Side-chain swaps in a nanobody against a putative nickel-responsive regulator

The starting design is a nanobody that sits mainly against the helices of a putative nickel-responsive regulator from Candidatus Woesearchaeota. All structures and outcomes here are computed, and none has been tested experimentally.

Target sequence: MEKITRKSIAFGKKELPQFDRMIAKRGYKNRSEAVRDLVRDSLVKEKTEDPKSKMMATLTIVYNHHDHDVQHNLTHIQHHHPGLIISAMHTHMNKDDCMEVIVLRGKVRDIKSLGEMMIAAKGVRHGKLVLTGN

Starting nanobody: QVQLVESGGGVVQAGGSLRLSCAASGSNFDDKSMAWYRQAPGNVRRLVAAISSSPGLTNYEDSVRGRFTISRDNAENTVSLQMNSLKPEDTAIYYCNVLSPEYSRDQTGDSWGQGTQVTVSS

In silico complex, binder last:
Amino acid sequence: MEKITRKSIAFGKKELPQFDRMIAKRGYKNRSEAVRDLVRDSLVKEKTEDPKSKMMATLTIVYNHHDHDVQHNLTHIQHHHPGLIISAMHTHMNKDDCMEVIVLRGKVRDIKSLGEMMIAAKGVRHGKLVLTGN
Amino acid sequence: QVQLVESGGGVVQAGGSLRLSCAASGSNFDDKSMAWYRQAPGNVRRLVAAISSSPGLTNYEDSVRGRFTISRDNAENTVSLQMNSLKPEDTAIYYCNVLSPEYSRDQTGDSWGQGTQVTVSS
């Protein structure tokens, strides 16, 4: 359980009704819950800009499994960067295409480098890297 | 912003070798994955080889795997492509550039250098 500190925040008169409508639409119970999430998201974003920070991430790729580059890169990473790939989930989408969800932990530089290289591999139709804390 | 200058191209016989060099200037070279691309006459520019900002991760197009070696020197801000066992099919203008982290296949809008011509004769 994290300790909480309480502080007041001032809003612009025109902005507050817009903010209240947005947070209600998103399902927040109150302003404090919403502001805490915004702060947390901003702090995570700041951390993703430091290449030495340690983070976790998911890399989702959709690729043609007849192209060998994806598997070659995964094998190479597992052999030469132990601990960077935590797990991988492989799913057949159709006869030609697979989806892979790869969970990563390590330095932001290593995670981003892996994501860039995997998404650029021959046969990858698209992919997305999502960085998160811890 | 990274500014890039390619060099090292030339005319060589099939089976020969060339080493291309890419001098990079600008901030954050060490944090960027780098790549070599090539464009043959009448074709689109295609990825040939890429090297990650972290050590040890490289990627090659199948047609060059085992013949080409990409490397980088962060102290000199350079990326190199050693090309061995060259074939006439390798004839193209070669370019280097940054490999974008959220990149689809759309290369338009990126800044490109003049490139360096590689011509492999039979």
């Amino acid at each position: 359980m994290e300790k909480i500190t309480r502080k007041s925040i001032a809003f612009g008169k025109k902005e507050l009704p817009q903010f209240d409508r947005m947070i209600a639409k998103r399902g927040y119970k109150n302003r404090s819950e919403a502001v805490r999430d915004l702060v947390r998201d901003s702090l995570v974003k700041e951390k993703t800009e430091d290449p030495k920070s340690k983070m976790m991430a998911t890399l989702t790729i959709v690729y043609n499994h007849h192209d060998h580059d994806v598997q070659h890169n995964l094998t190479h990473i597992q052999h030469h960067h132990p601990g960077l790939i935590i797990s991988a989930m492989h799913t057949h989408m159709n006869k030609d295409d697979c989806m892979e969800v790869i969970v990563l932990r390590g330095k932001v530089r290593d995670i981003k480098s892996l994501g860039e290289m995997m998404i650029a591999a021959k046969g990858v139709r698209h992919g997305k890297l999502v960085l998160t804390g811890n | 912003q990274v500014q890039l200058v390619e060099s090292g191209g030339g005319v060589v016989q099939a089976g020969g070798s060339l080493r291309l060099s890419c001098a990079a200037s600008g901030s954050n070279f060490d944090d960027k994955s780098m790549a070599w691309y090539r464009q043959a006459p009448g074709n689109v520019r295609r990825l040939v080889a890429a090297i990650s900002s972290s050590p040890g991760l490289t990627n090659y197009e199948d047609s060059v795997r085992g013949r080409f070696t990409i490397s980088r020197d962060n102290a000199e801000n350079t990326v190199s492509l050693q090309m061995n066992s060259l074939k006439p099919e390798d004839t193209a203008i070669y370019y280097c550039n940054v490999l974008s982290p959220e990149y689809s296949r759309d290369q338009t809008g990126d800044s490109w250098g003049q490139g360096t011509q590689v011509t492999v004769s039979s």

Numbering runs sequentially along each chain, without an antibody scheme. The binder's CDR2 lies across the target's His76, Ile77 and His81 and the helix running from Arg109 to Ala120, whose Met117 meets binder residues Ala50, Ser52 and Leu57. CDR1 and CDR3 converge on the target's Glu116, and framework Arg65 forms a salt bridge with the target's Asp69. Each round alters the baseline, meaning the best design so far.

Round 1. Ile51Gly removes a CDR2 side chain that only grazes the target's Met117. The modelled interaction gets stronger, and the swap enters the baseline. Glycine makes no more contact itself, but the binder's Pro55 now meets the target's Ile77 and Asp110, and Leu57 reaches the target's Asn73. A more flexible backbone may let the loop settle closer.

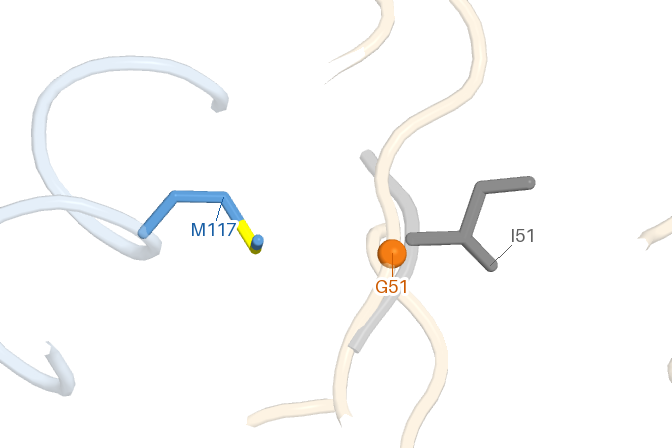
Ile51Gly near Met117, with the old side chain gray, the new one orange and target residues blue. In every panel, a dashed line is a polar contact in that particular model; some don't hold up in repeat predictions, and the text doesn't count them.

Round 2. Ser54Tyr replaces a CDR2 serine that hydrogen-bonds to the target's Asp110 and, through the backbone, Ser113. This is predicted to diminish binding and is dropped. Tyrosine touches the target's His81, Leu84 and Asp110 and bonds to His81, but the Asp110 hydrogen bond goes, along with the contacts the binder's Pro55 just gained. The ring probably crowds its neighbour.

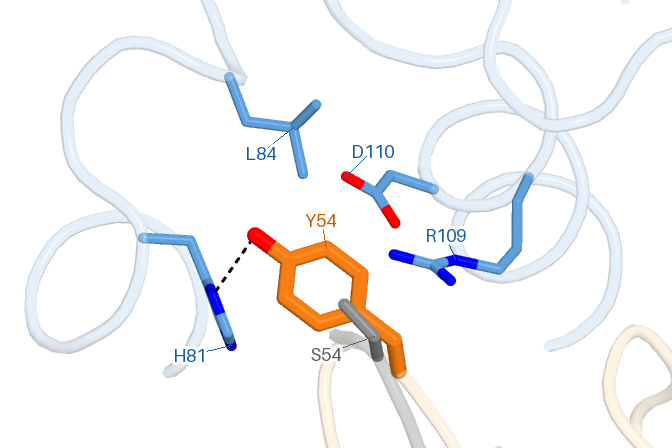
Ser54Tyr with the target's His81, Leu84, Arg109 and Asp110.

Round 3. Leu99Ser shortens a CDR3 residue resting against the target's Glu116, Met117 and Ala120. The modelled interaction gets much weaker, so leucine stays. The variant cannot be placed reliably, leaving no new contacts to interpret. Plausibly, a small polar serine cannot cover this largely nonpolar patch.

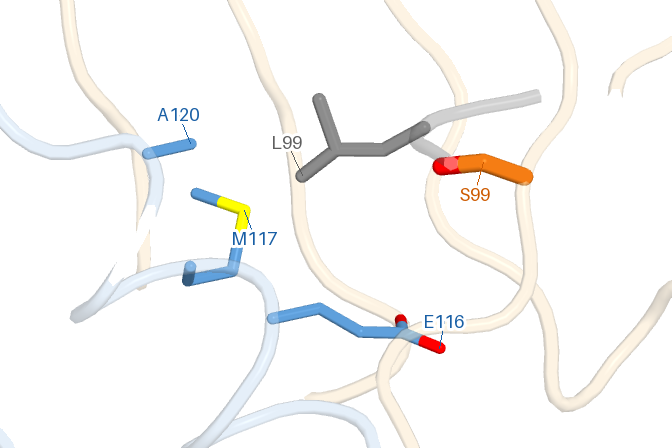
Leu99Ser laid onto the earlier design's pose, with the target's Glu116, Met117 and Ala120.

Round 4. In CDR1, Ser33Leu replaces a hydrogen-bond partner of the target's Glu116. Predicted binding diminishes sharply, and the swap is discarded. Again no dependable binding arrangement emerges. Leucine probably fails on two fronts, adding bulk and offering the carboxylate no hydroxyl.

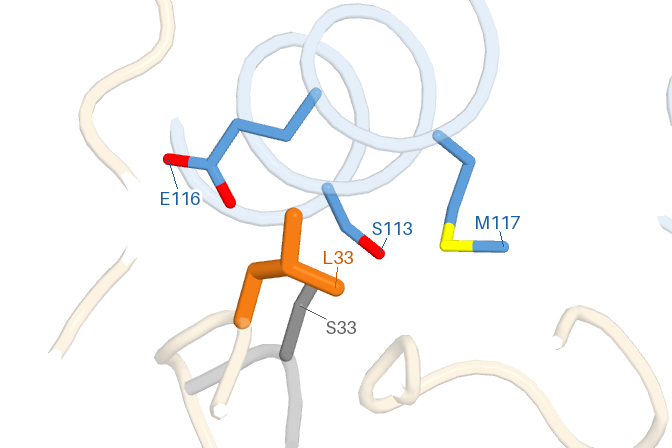
Ser33Leu with the target's Ser113, Glu116 and Met117.

Round 5. Pro101Gln changes a CDR3 proline that leans on the target's Glu116. The modelled interaction weakens, and the baseline stands. Glutamine contacts the target's Lys112, Glu116 and Leu129, with a hydrogen bond to Glu116 and a backbone one to Leu129. However, the pose shifts: the binder's Pro55 loses the target's Ile77, and Leu57 loses the target's Asn73 and His76. The local gains seem to come at CDR2's expense.

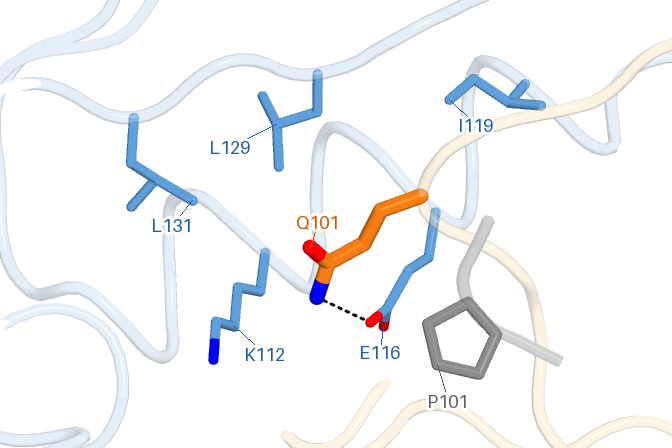
Pro101Gln with the target's Lys112, Glu116, Ile119, Leu129 and Leu131.

Round 6. Leu57Ile reshapes a CDR2 side chain lying against the target's Asn73, His76, Ile77 and Met117. The swap is predicted to diminish binding and is not kept. Isoleucine holds Ile77 and Met117 and adds the target's Leu114, but loses Asn73 and His76. The two residues are similarly hydrophobic, so branching closer to the backbone probably fits less well.

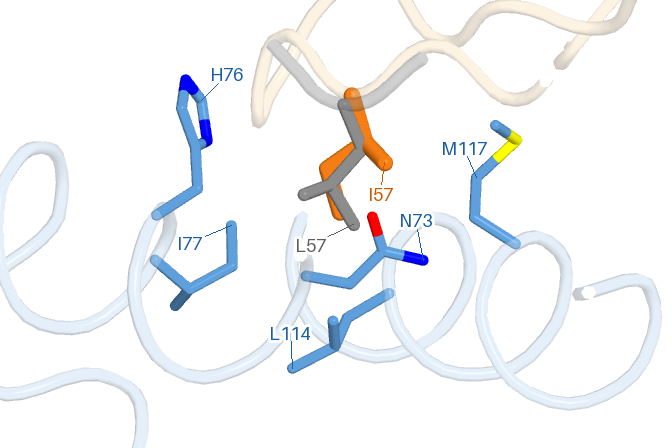
Leu57Ile with the target's Asn73, His76, Ile77, Leu114 and Met117.

Round 7. Gly56Asp and Pro101Leu come together. The glycine makes a backbone hydrogen bond to the target's His76, and the proline touches the target's Glu116. The pair is predicted to boost binding, and both join the baseline. Asp56 bonds to the target's His76 and His81 through side chain and backbone, while Leu101 spreads over the target's Lys112, Gly115, Glu116 and Leu129. Acids pair well with histidines, and leucine can cover the nonpolar stems of charged residues, but neither swap can be credited alone.

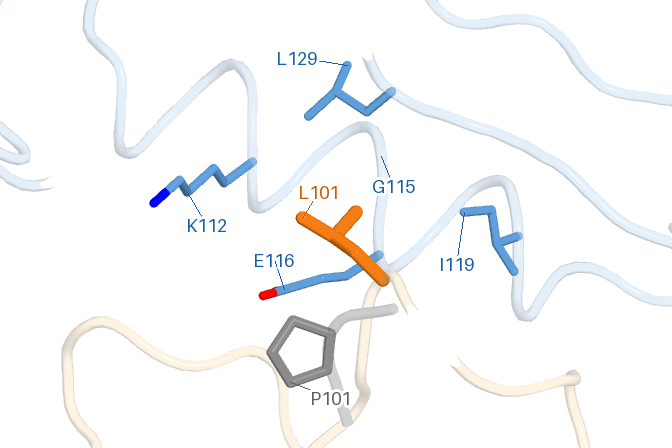
Pro101Leu with the target's Lys112, Gly115, Glu116, Ile119 and Leu129.

Round 8. Gly51Pro and Tyr103Arg alter CDR2 and CDR3 residues that just brush the target's Met117 and Ile119, respectively. The modelled interaction becomes far weaker, and neither is retained. No trustworthy pose results, and the small original contacts hardly explain the loss. Proline could distort CDR2, or the new charge could be unwelcome.

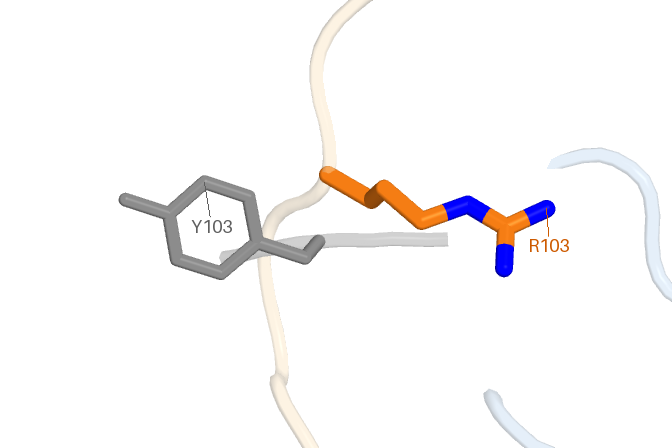
Tyr103Arg laid onto the earlier design's pose, with no target residue close enough to draw.

Round 9. Pro55Asp is paired with Leu99Tyr. The proline nestles among the target's Ile77, His81, Leu84 and Asp110, and the leucine covers the target's Glu116, Met117 and Ala120. Together the swaps are predicted to diminish binding greatly, so both are dropped. The binder's position becomes uncertain. Aspartate would bring charge into a partly hydrophobic pocket beside another acid, and tyrosine may be too large; either could be responsible.

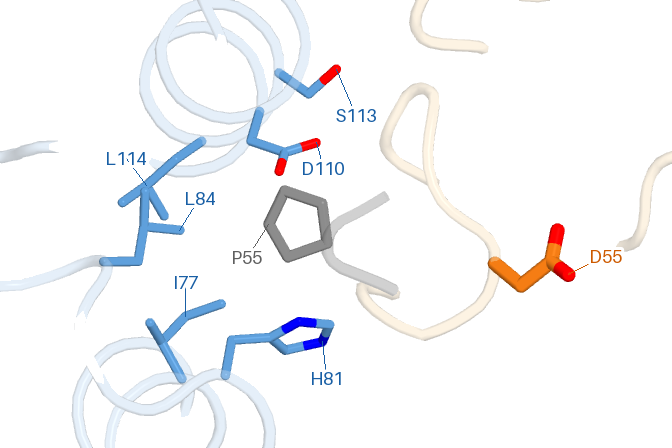
Pro55Asp laid onto the earlier design's pose, with the target's Ile77, His81, Leu84, Asp110, Ser113 and Leu114.

Round 10. Arg105Phe replaces a CDR3 arginine that touches the target's Ala120 and Lys122 and bonds to the Ala120 backbone. The modelled interaction gets weaker, and arginine remains. Phenylalanine finds no lasting partner, and the salt bridge from the binder's Asp31 to the target's Arg109 disappears. This edge seems to suit a flexible hydrogen-bond donor better than a ring.

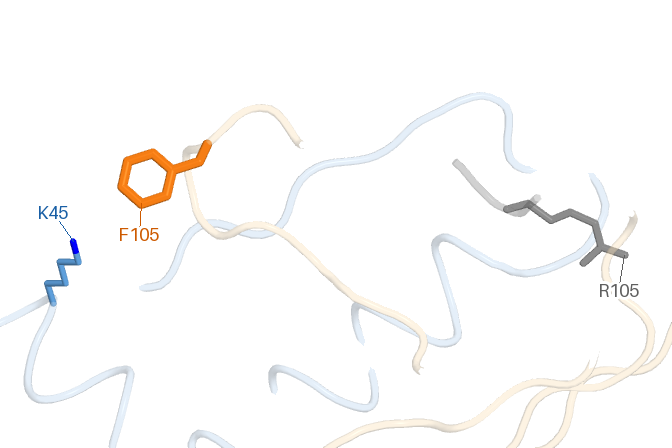
Arg105Phe, with the old binder laid onto the new pose and the target's Lys45 drawn.

Round 11. Ser54Tyr returns on the current baseline, where serine still bonds to the target's Asp110 and Ser113. Predicted binding again diminishes, so serine stays. Tyrosine touches the target's His81 and Asp110 but keeps neither hydrogen bond, and the binder's Pro55 again loses Asp110. The repetition suggests that this spot needs a small polar residue.

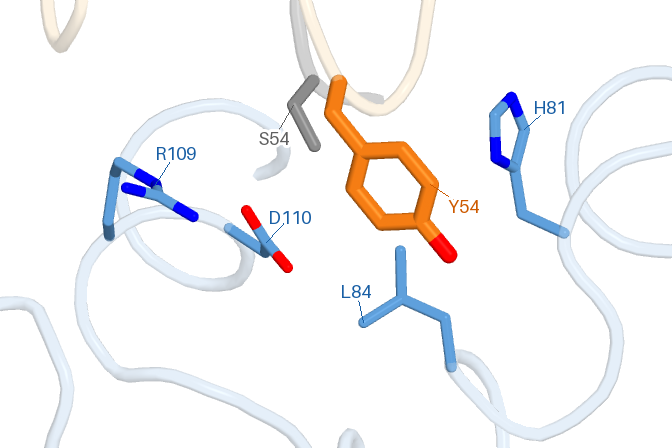
Ser54Tyr on the later baseline, with the target's His81, Leu84, Arg109 and Asp110.

Round 12. Pro55Leu changes the proline seated against the target's Ile77, His81, Leu84 and Asp110. The modelled interaction strengthens, making this the baseline. Leucine keeps those partners, reaches the target's Ser113 and Leu114, and makes backbone hydrogen bonds to the target's His76 and His81. The binder's Ser53 gains a bond to Ser113, although its Asp31, Asp56 and Asn59 each lose a polar contact. Fuller filling of the pocket probably outweighs those losses.

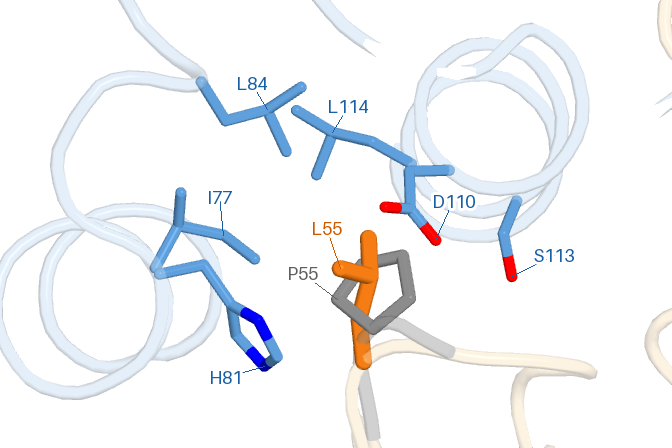
Pro55Leu with the target's Ile77, His81, Leu84, Asp110, Ser113 and Leu114.

Round 13. Tyr103Thr trims the CDR3 ring that skims the target's Ile119. Predicted binding is essentially unchanged, and the baseline keeps tyrosine. Threonine touches the target's His126 instead, apparently trading one minor contact for another.

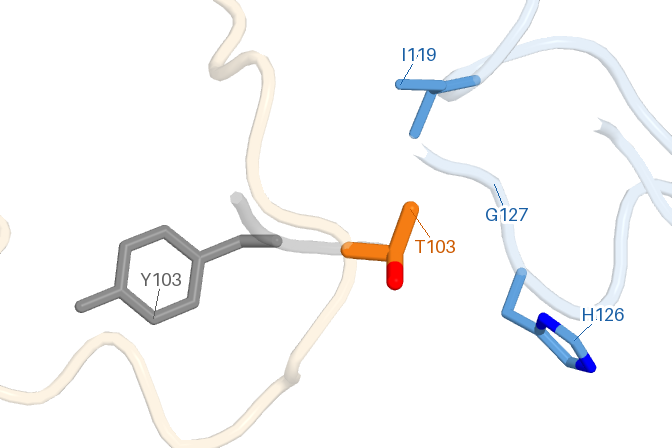
Tyr103Thr with the target's Ile119, His126 and Gly127.

Round 14. Thr58Ile alters a CDR2 residue in faint contact with the target's His72, Asn73 and Met117. The result is a weaker modelled interaction, and the swap is set aside. Isoleucine only grazes the target's His76 and Met117. Despite some gains nearby, the binder's Ser52 loses Met117, Ser53 loses its hydrogen bond, and Asp56 approaches the like-charged Asp110 of the target. The cost looks indirect, arising from a rearranged loop.

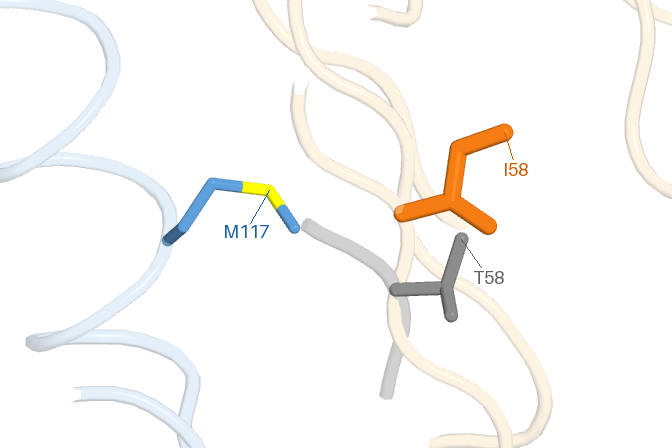
Thr58Ile with the target's Met117.

Round 15. Ser53Ala removes a CDR2 hydroxyl bonded to the target's Ser113. The modelled interaction holds about level, and the baseline is unchanged. Alanine hardly contacts Ser113, so that hydrogen bond appears dispensable.

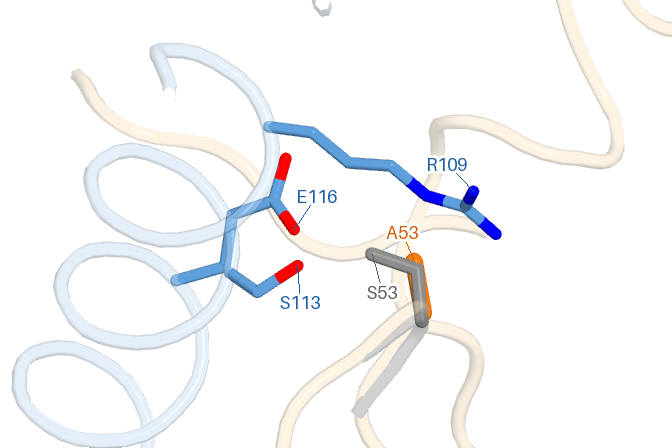
Ser53Ala with the target's Arg109, Ser113 and Glu116.

The best design is the one from round 12, carrying Ile51Gly, Pro55Leu, Gly56Asp and Pro101Leu. Its interface is modelled with confidence, and it is predicted to bind far more strongly than the start.

Final nanobody: QVQLVESGGGVVQAGGSLRLSCAASGSNFDDKSMAWYRQAPGNVRRLVAAGSSSLDLTNYEDSVRGRFTISRDNAENTVSLQMNSLKPEDTAIYYCNVLSLEYSRDQTGDSWGQGTQVTVSS

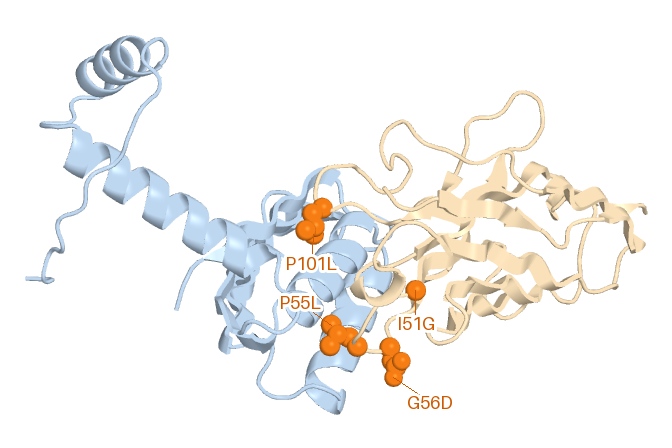
The final complex, with the target pale blue, the binder pale orange and side chains that differ from the start as orange spheres.

For this target, the predictions favor leucines over its nonpolar patches. Binder position 55 fills the pocket by the target's Ile77, Leu84 and Leu114, position 57 spans the target's Asn73, His76, Ile77 and Met117, and position 99 covers the target's Glu116 and Ala120. Leu101 extends the interface to the target's Leu129, though it arrived only together with Asp56, whose histidine bonds are not evident in the final interface.

Between these patches, the predictions favor small hydroxyl side chains, with the binder's Ser33 facing the target's Glu116 and Ser54 facing the target's Asp110. Elsewhere on the binder, they prefer glycine at 51, threonine at 58 and arginine at 105, while 53 and 103 tolerate smaller residues. They argue against bulk at 33 or 54, serine at 99, isoleucine at 57 or 58, and extra contacts that come at the price of unseating CDR2.